The target is an ester cyclase from Actinomycetes.

Target sequence: MTSELTPAEVHRRIVEAAFTEEGLQYLDPDVVDHRGGAGGDHVGIAAWREKWAAIGRGEFLADVRDLSVRVEQNVSDGEFSVNRYTSSGTQLSTGRRYAVTSMDMIRVRAGRIVEHWALMDVTARAAQLRGEA

Starting minibinder: MEFDEELEKMSDEELEEYLEEELDKMSTKELAEYEKKVLAELKAAEKGESPLSPERMQQVNEIVQDYVARYILGSLN

Here is the predicted structure of the unmutated complex.
Amino acid sequence: MTSELTPAEVHRRIVEAAFTEEGLQYLDPDVVDHRGGAGGDHVGIAAWREKWAAIGRGEFLADVRDLSVRVEQNVSDGEFSVNRYTSSGTQLSTGRRYAVTSMDMIRVRAGRIVEHWALMDVTARAAQLRGEA
Amino acid sequence: MEFDEELEKMSDEELEEYLEEELDKMSTKELAEYEKKVLAELKAAEKGESPLSPERMQQVNEIVQDYVARYILGSLN
């Protein structure tokens, strides 16, 4: 008989293992990644693996270096865990830096993520990268 | 998908709507490839080798980079 990981512990572990095959162990096979907007949800661990593999191969962030996502707070209740982050980086095309708030929420069942939501303050990011901050 | 004078003629609002719709259709591989194409075209525009102005291509890059940032964040957790 084993204890299941709490939502907060799952959240911490998947952030620490981001972009690795090891981190995929924290995902339910049928995980739903809610993207928001017109693109609809991504469903299943295969879609998540594809995104992480592309990021790990350096296929994204061609115009961003020094990407950093720092956990500022975590709050959890029931099946849910929410992280607030500072997301930062440098845009190569302009040489400008940004640092903005982002957040995500996971829903955990049986020690695995079954749902995920994320938001980033893209308005602030764009303003900072235009030099308006 | 082509970088042509149609994009130069669009209002800022039309450009954002158009690009968001096109980006939403892309697979992970297509999105990664498109990010690189946009950066290359921005460099070409800066040299006067694009049908688009440098200013327009900077707007295109901004929209795409914001989309990519949201896409990556949605995968971090």
């Amino acid at each position: 008989m084993t204890s299941e990981l709490t939502p907060a512990e799952v959240h911490r572990r998947i952030v620490e293992a981001a972009f690795t095959e090891e981190g995929l162990q924290y995902l339910d096979p049928d995980v739903v990644d809610h993207r928001g907007g017109a693109g609809g949800d991504h469903v299943g661990i295969a879609a998540w693996r594809e995104k992480w593999a592309a990021i790990g191969r350096g296929e994204f962030l061609a115009d961003v270096r020094d990407l950093s996502v720092r956990v500022e707070q975590n709050v959890s209740d029931g099946e849910f865990s929410v992280n607030r982050y500072t997301s930062s980086g440098t845009q190569l095309s302009t040489g400008r830096r940004y640092a903005v708030t982002s957040m995500d929420m996971i829903r955990v069942r049986a020690g695995r993520i079954v749902e995920h939501w994320a938001l980033m303050d893209v308005t602030a990011r764009a303003a900072q990268l235009r030099g308006e901050a | 998908m082509e970088f042509d004078e149609e994009l130069e003629k669009m209002s800022d609002e039309e450009l954002e709507e158009y690009l968001e719709e096109e980006l939403d259709k892309m697979s992970t591989k297509e999105l990664a490839e498109y990010e690189k194409k946009v950066l290359a075209e921005l460099k070409a525009a800066e040299k006067g080798e694009s049908p688009l102005s440098p200013e327009r291509m900077q707007q295109v890059n901004e929209i795409v980079q914001d989309y990519v940032a949201r896409y990556i964040l949605g995968s971090l957790n």

All structures and outcomes here are computer predictions, not laboratory measurements.

## Variant 1

Problem: What happens when the binder's tail changes leucine 76 to arginine and asparagine 77 to valine?

Solution: The ranking barely moves, so the start remains the working design. Arg76 rests against the target's Phe19 and Val69 as leucine did, probably using its hydrocarbon stem. Val77 finds target Ile14 and His116, without evident benefit.

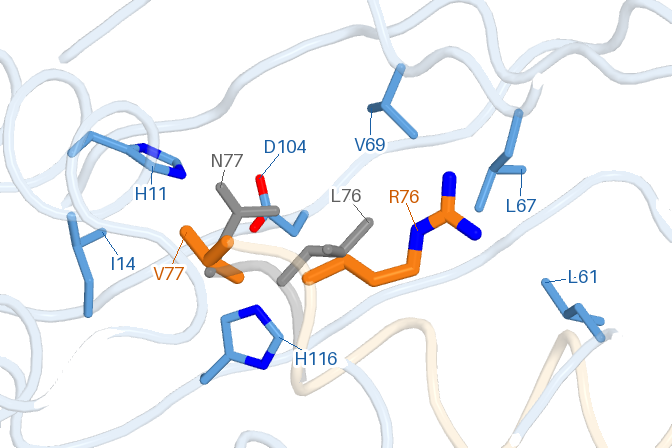
Leucine 76 to arginine and asparagine 77 to valine near target Ile14, Val69 and His116, with old side chains gray, new ones orange and target residues blue. Here and below, any dashes link polar atoms that lie close in one sampled model; some don't hold up in repeat predictions, and the text doesn't count them.

## Variant 2

Problem: What about tyrosine 71 to glutamate in the binder's fourth helix, with glycine 74 to alanine just beyond?

Solution: The pair is predicted to be harmless but is not kept. Tyr71 lay against target Arg35, His42, Lys51 and Phe60. Glutamate keeps only Arg35, adding a salt bridge that may compensate. Ala74 trades a backbone hydrogen bond with target His116 for contact with Leu119.

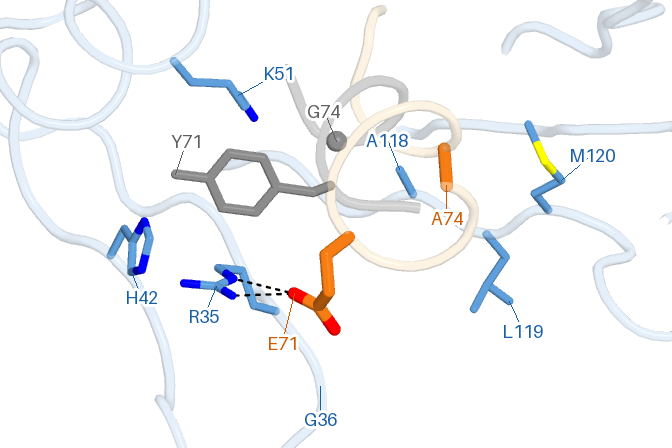
Tyrosine 71 to glutamate and glycine 74 to alanine, near target Arg35 and Leu119.

## Variant 3

Problem: How does the binder's third helix take leucine 31 to arginine and glutamate 35 to aspartate?

Solution: Expected affinity is about level, and neither change stays. Position 31 leaves target Phe60 and brings a positive charge near target Arg35. The shorter Asp35 keeps a hydrogen bond to the target backbone at Leu61 but loses Ala62.

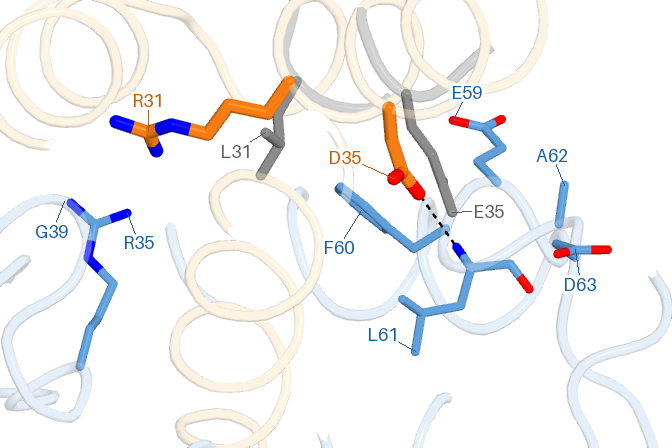
Leucine 31 to arginine and glutamate 35 to aspartate, near target Arg35, Phe60 and Leu61.

## Variant 4

Problem: What follows from changing the binder's lysine 36 to phenylalanine and asparagine 77 to histidine?

Solution: The variant ranks about the same and is set aside. On the third helix, Lys36 only grazed target Glu59, and phenylalanine finds no lasting partner. His77 takes over target Phe19 from the binder's Leu76, so the tail seems merely to swap contacts.

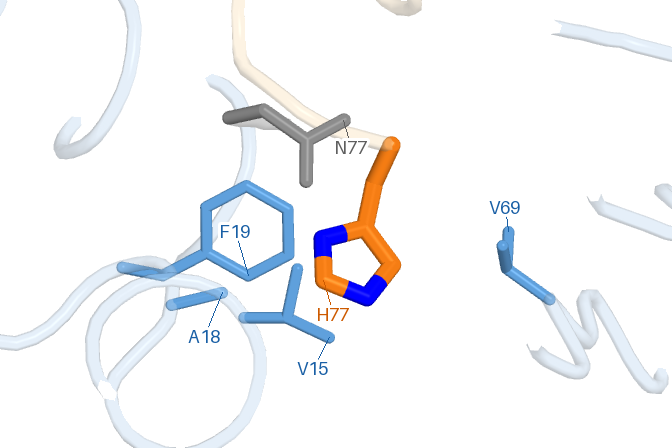
Asparagine 77 to histidine near target Phe19 and Val69, with the old binder overlaid on the new pose.

## Variant 5

Problem: How does the binder fare with glutamine 65 to histidine in its fourth helix and serine 75 to tryptophan in its tail?

Solution: The modelled interface holds steady, and the working design stands. His65 hydrogen-bonds to target Arg125, which glutamine only brushed. Trp75 replaces a backbone hydrogen bond to target Trp52 with packing against Phe19, Trp48 and Trp52, while the binder's Leu76 loses Phe19.

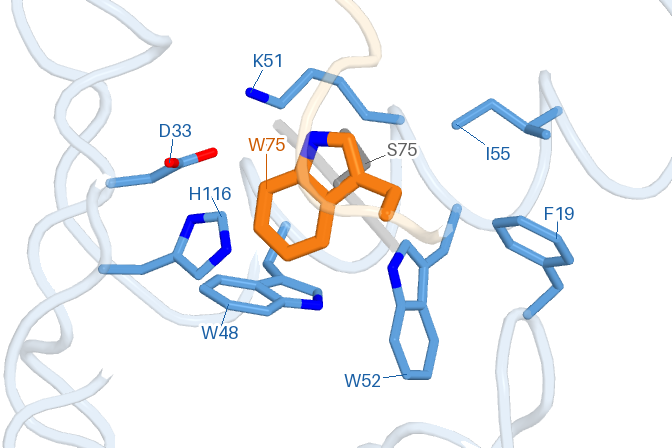
Serine 75 to tryptophan among target Phe19, Trp48 and Trp52.

## Variant 6

Problem: What if the binder's helices change glutamate 35 to tryptophan and aspartate 66 to phenylalanine?

Solution: This is expected to be a far weaker binder and is dropped. Glu35 hydrogen-bonded to the target backbone, and Asp66 formed a salt bridge with target Arg125. Aromatic rings probably cannot fill those roles, but the variant has no reliable placement to confirm this.

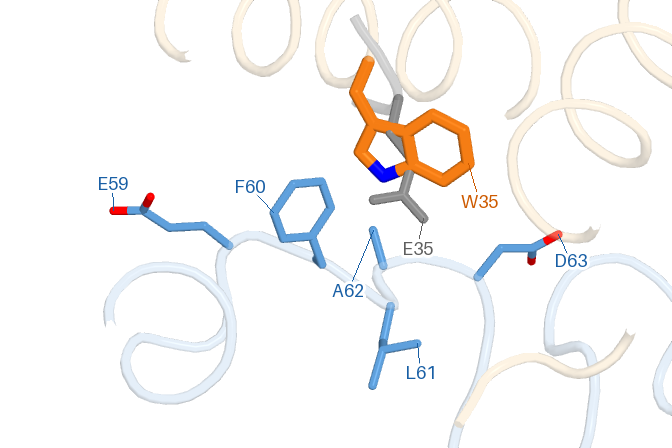
Glutamate 35 to tryptophan, overlaid on the earlier pose near target Leu61 and Ala62.

## Variant 7

Problem: What comes of pairing glutamate 35 to aspartate with leucine 76 to serine in the binder?

Solution: The variant ranks higher and becomes the working design. Asp35 retains the bond to the target's Leu61 backbone. Ser76 only skims target Phe19 and Trp52, where leucine sat against Phe19 and Val69. These contacts do not explain the gain.

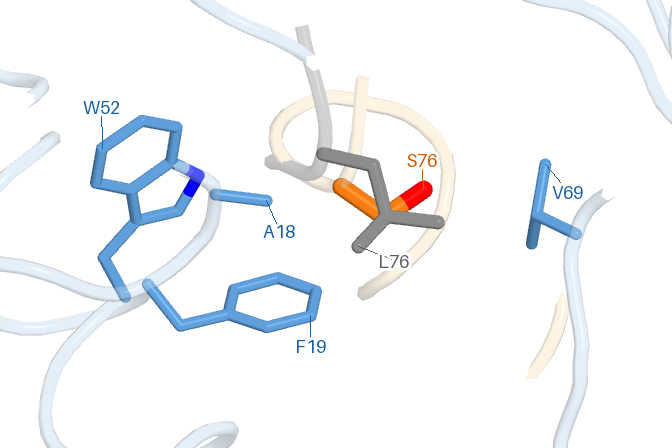
Leucine 76 to serine near target Phe19, Trp52 and Val69.

## Variant 8

Problem: How do alanine 32 to leucine and valine 68 to phenylalanine, on the binder's third and fourth helices, play out?

Solution: The modelled interface deteriorates sharply, and both are discarded. Ala32 and Val68 each nestled against target Phe60. Larger side chains may crowd that ring, though the new arrangement is too uncertain to tell.

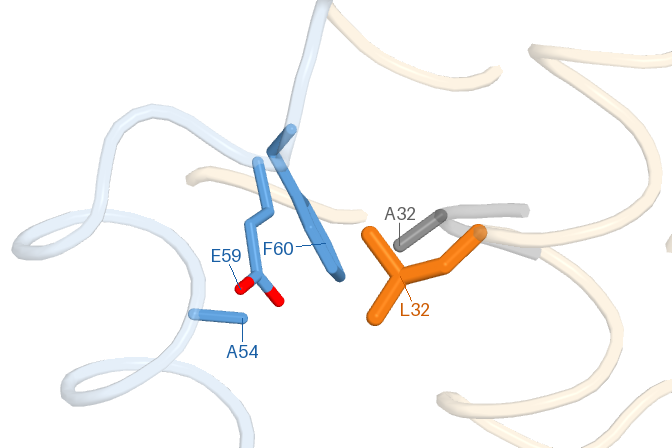
Alanine 32 to leucine beside target Glu59 and Phe60.

## Variant 9

Problem: On the same helices, what do threonine 28 to isoleucine and isoleucine 72 to leucine do?

Solution: They are expected to reduce affinity and are not kept. Ile28 adds target His42, Ala47 and Lys51 to its contacts, while Leu72 exchanges target Leu61 for Lys51. The binder's Tyr71 loses target Phe60, suggesting a poorer fit around that ring.

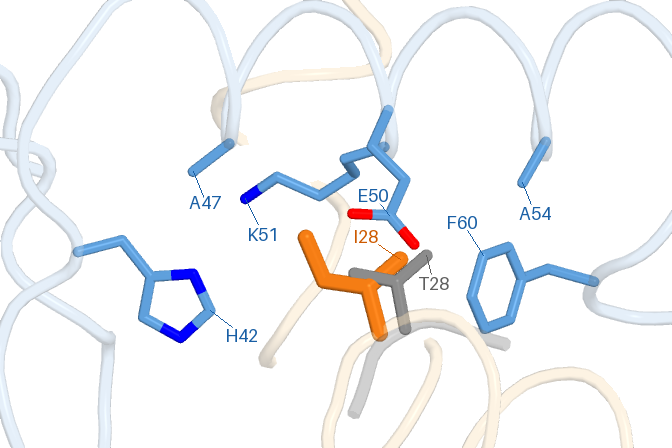
Threonine 28 to isoleucine near target His42, Glu50 and Phe60.

## Variant 10

Problem: What happens with alanine 69 to isoleucine and tyrosine 71 to valine in the binder's fourth helix?

Solution: The modelled interface improves, and both changes carry forward. Ala69 reached only target Arg125, whereas isoleucine also covers Met120 and Val122, plausibly burying more nonpolar surface. Val71 gives up most of tyrosine's packing. The binder also shifts, hydrogen-bonding its Asn61 and Gln65 to target Asp63 and Arg125, so the cause is not isolated.

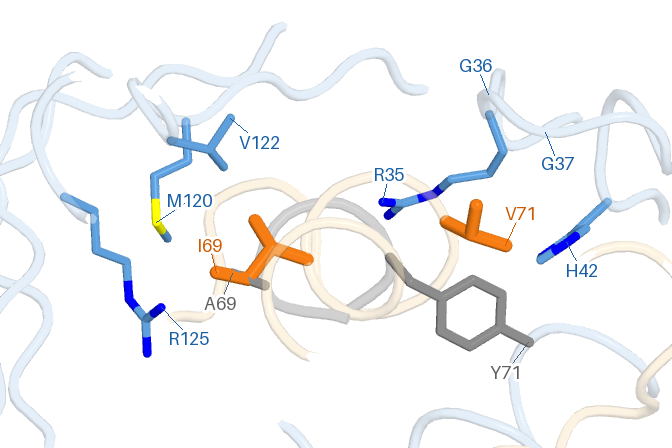
Alanine 69 to isoleucine and tyrosine 71 to valine, near target Met120, Val122 and Arg35.

## Variant 11

Problem: Earlier in that helix, what about glutamate 62 to tryptophan and aspartate 66 to glutamine?

Solution: The pair is predicted to be harmful and is left behind. Trp62 lies against target Leu129 and Arg130 and hydrogen-bonds to Gln91, which may not repay glutamate's lost salt bridge with Arg130. Position 66 touches target Val122 either way.

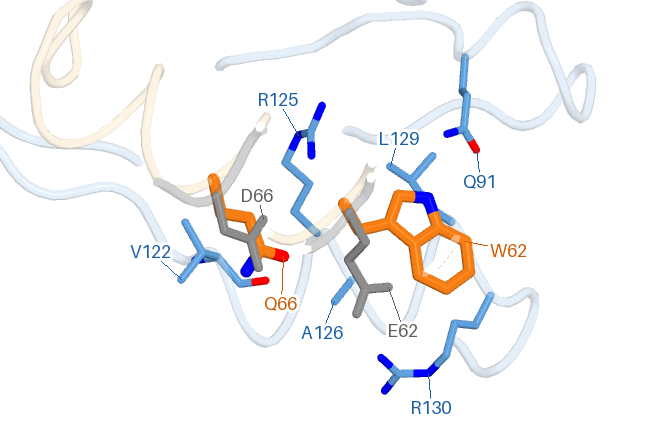
Glutamate 62 to tryptophan and aspartate 66 to glutamine, near target Gln91, Val122 and Arg130.

## Variant 12

Problem: How does the binder respond to leucine 31 to aspartate and serine 75 to glutamine?

Solution: It ranks far lower, so the working design stays. Leu31 touched target Phe60, and Ser75 fitted against target Tyr85 and Met103. A charge beside the ring or a longer tail residue could be responsible, but no dependable structure emerges.

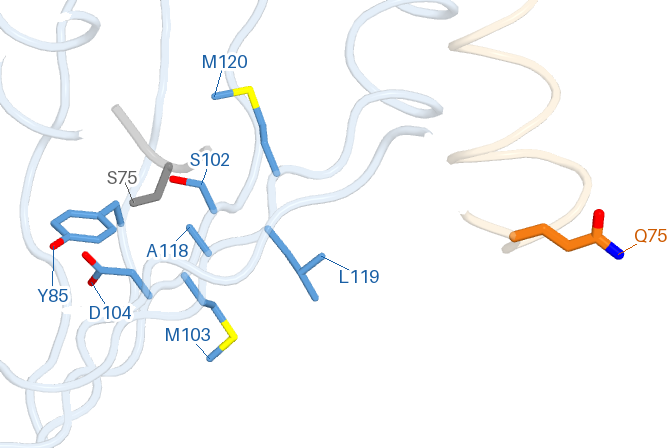
Serine 75 to glutamine, overlaid on the earlier pose near target Tyr85 and Met103.

## Variant 13

Problem: What results from aspartate 35 to lysine and glutamine 58 to lysine in the binder's helices?

Solution: A much weaker binder is expected, and neither change survives. Asp35 hydrogen-bonded to the target's Leu61 backbone, and Gln58 to target Ser93. Lysine's charged tip cannot accept hydrogen bonds, a possible cause, although the new contacts cannot be placed.

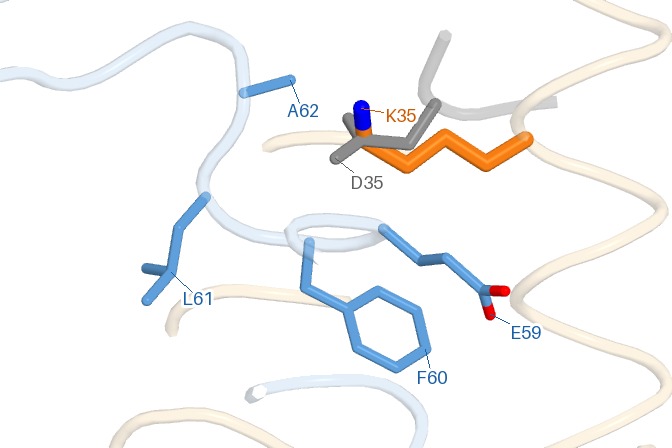
Aspartate 35 to lysine near target Leu61 and Ala62.

## Variant 14

Problem: What do valine 71 to tyrosine and leucine 73 to phenylalanine do at the end of the binder's fourth helix?

Solution: The variant ranks lower and is dropped. Position 73 leaves target Ile55 and Leu61 for Phe19, while Tyr71 meets target His42 and Lys51. The binder moves and its Gln65 loses target Leu61, perhaps because phenylalanine fits leucine's site poorly.

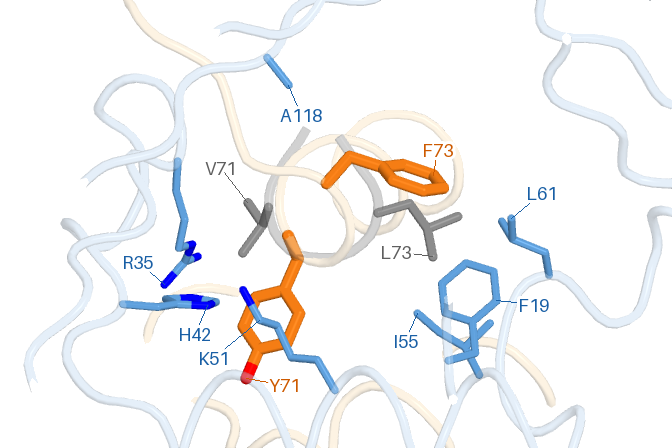
Valine 71 to tyrosine and leucine 73 to phenylalanine, near target Phe19, His42 and Ile55.

## Variant 15

Problem: What do valine 71 to tyrosine and asparagine 77 to isoleucine do together in the binder?

Solution: They are expected to enhance affinity and join the working design. Tyr71 settles against target Gly36 and Gly37, which valine only grazed. Ile77 abandons asparagine's hydrogen bonds to target Ser88 and Tyr98 for the nonpolar Ile55 and Leu67, and the binder's Leu73 gains target Phe60. Better hydrophobic packing is a plausible reason, though neither change is tested alone.

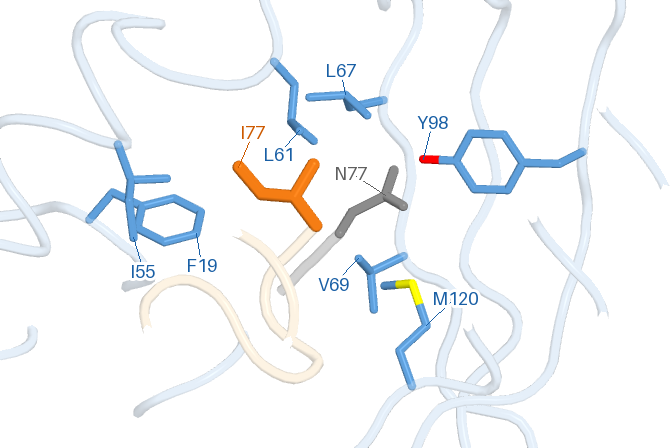
Asparagine 77 to isoleucine near target Ile55, Leu67 and Tyr98.

## Variant 16

Problem: How do glutamate 62 to glutamine and glutamine 65 to arginine, in the binder's fourth helix, fare?

Solution: They are predicted to be very harmful and are rejected. Gln62 loses the salt bridge to target Arg130. Arg65 bonds to the target's Phe60 backbone instead of Arg125, possibly repelled by the like charge. The binder shifts, and its Asp35 lets go of target Leu61.

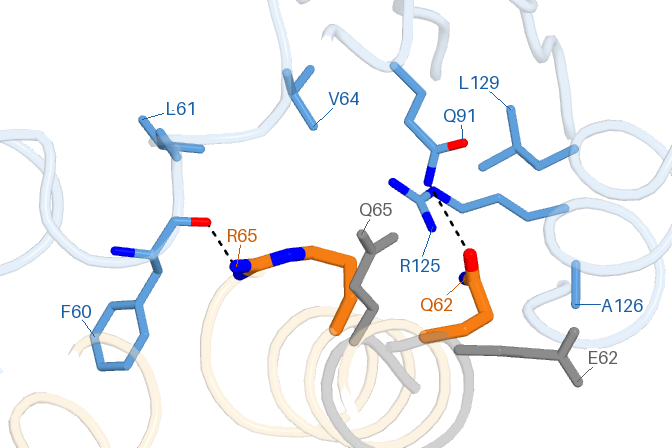
Glutamate 62 to glutamine and glutamine 65 to arginine, near target Phe60, Gln91 and Arg125.

## What this target wants

The best design is variant 15, which ranks far above the start and has a confidently predicted interface. It carries glutamate 35 to aspartate, alanine 69 to isoleucine, leucine 76 to serine and asparagine 77 to isoleucine.

Final sequence: MEFDEELEKMSDEELEEYLEEELDKMSTKELAEYDKKVLAELKAAEKGESPLSPERMQQVNEIVQDYVIRYILGSSI

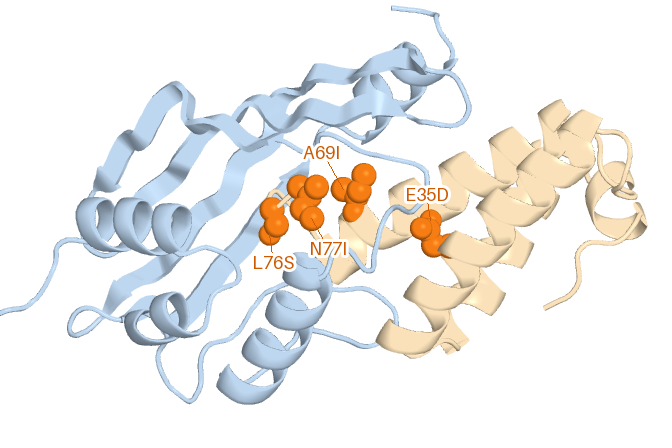
The final complex, with the target pale blue, the binder pale orange and side chains that differ from the start as orange spheres.

The predictions favor modestly sized nonpolar side chains around target Phe60, supplied by the binder's Ala32, Val68, Ile72 and Leu73. They also favor isoleucine at binder position 69, against target Met120 and Val122, and at 77, against target Ile55 and Leu67.

Around that core, the preferred binder has an acid at 35 for the target's Leu61 and Ala62 backbone, glutamate at 62 for target Arg130, and glutamine at 65 for target Arg125. Serines suffice at 75 and 76, and position 71 appears tolerant.

Because the changes came in pairs, the warnings are tentative. The predictions argue against extra bulk at binder positions 32, 68 and 73, removing the acids at 35 and 62, and placing positive charge near the target's Arg125.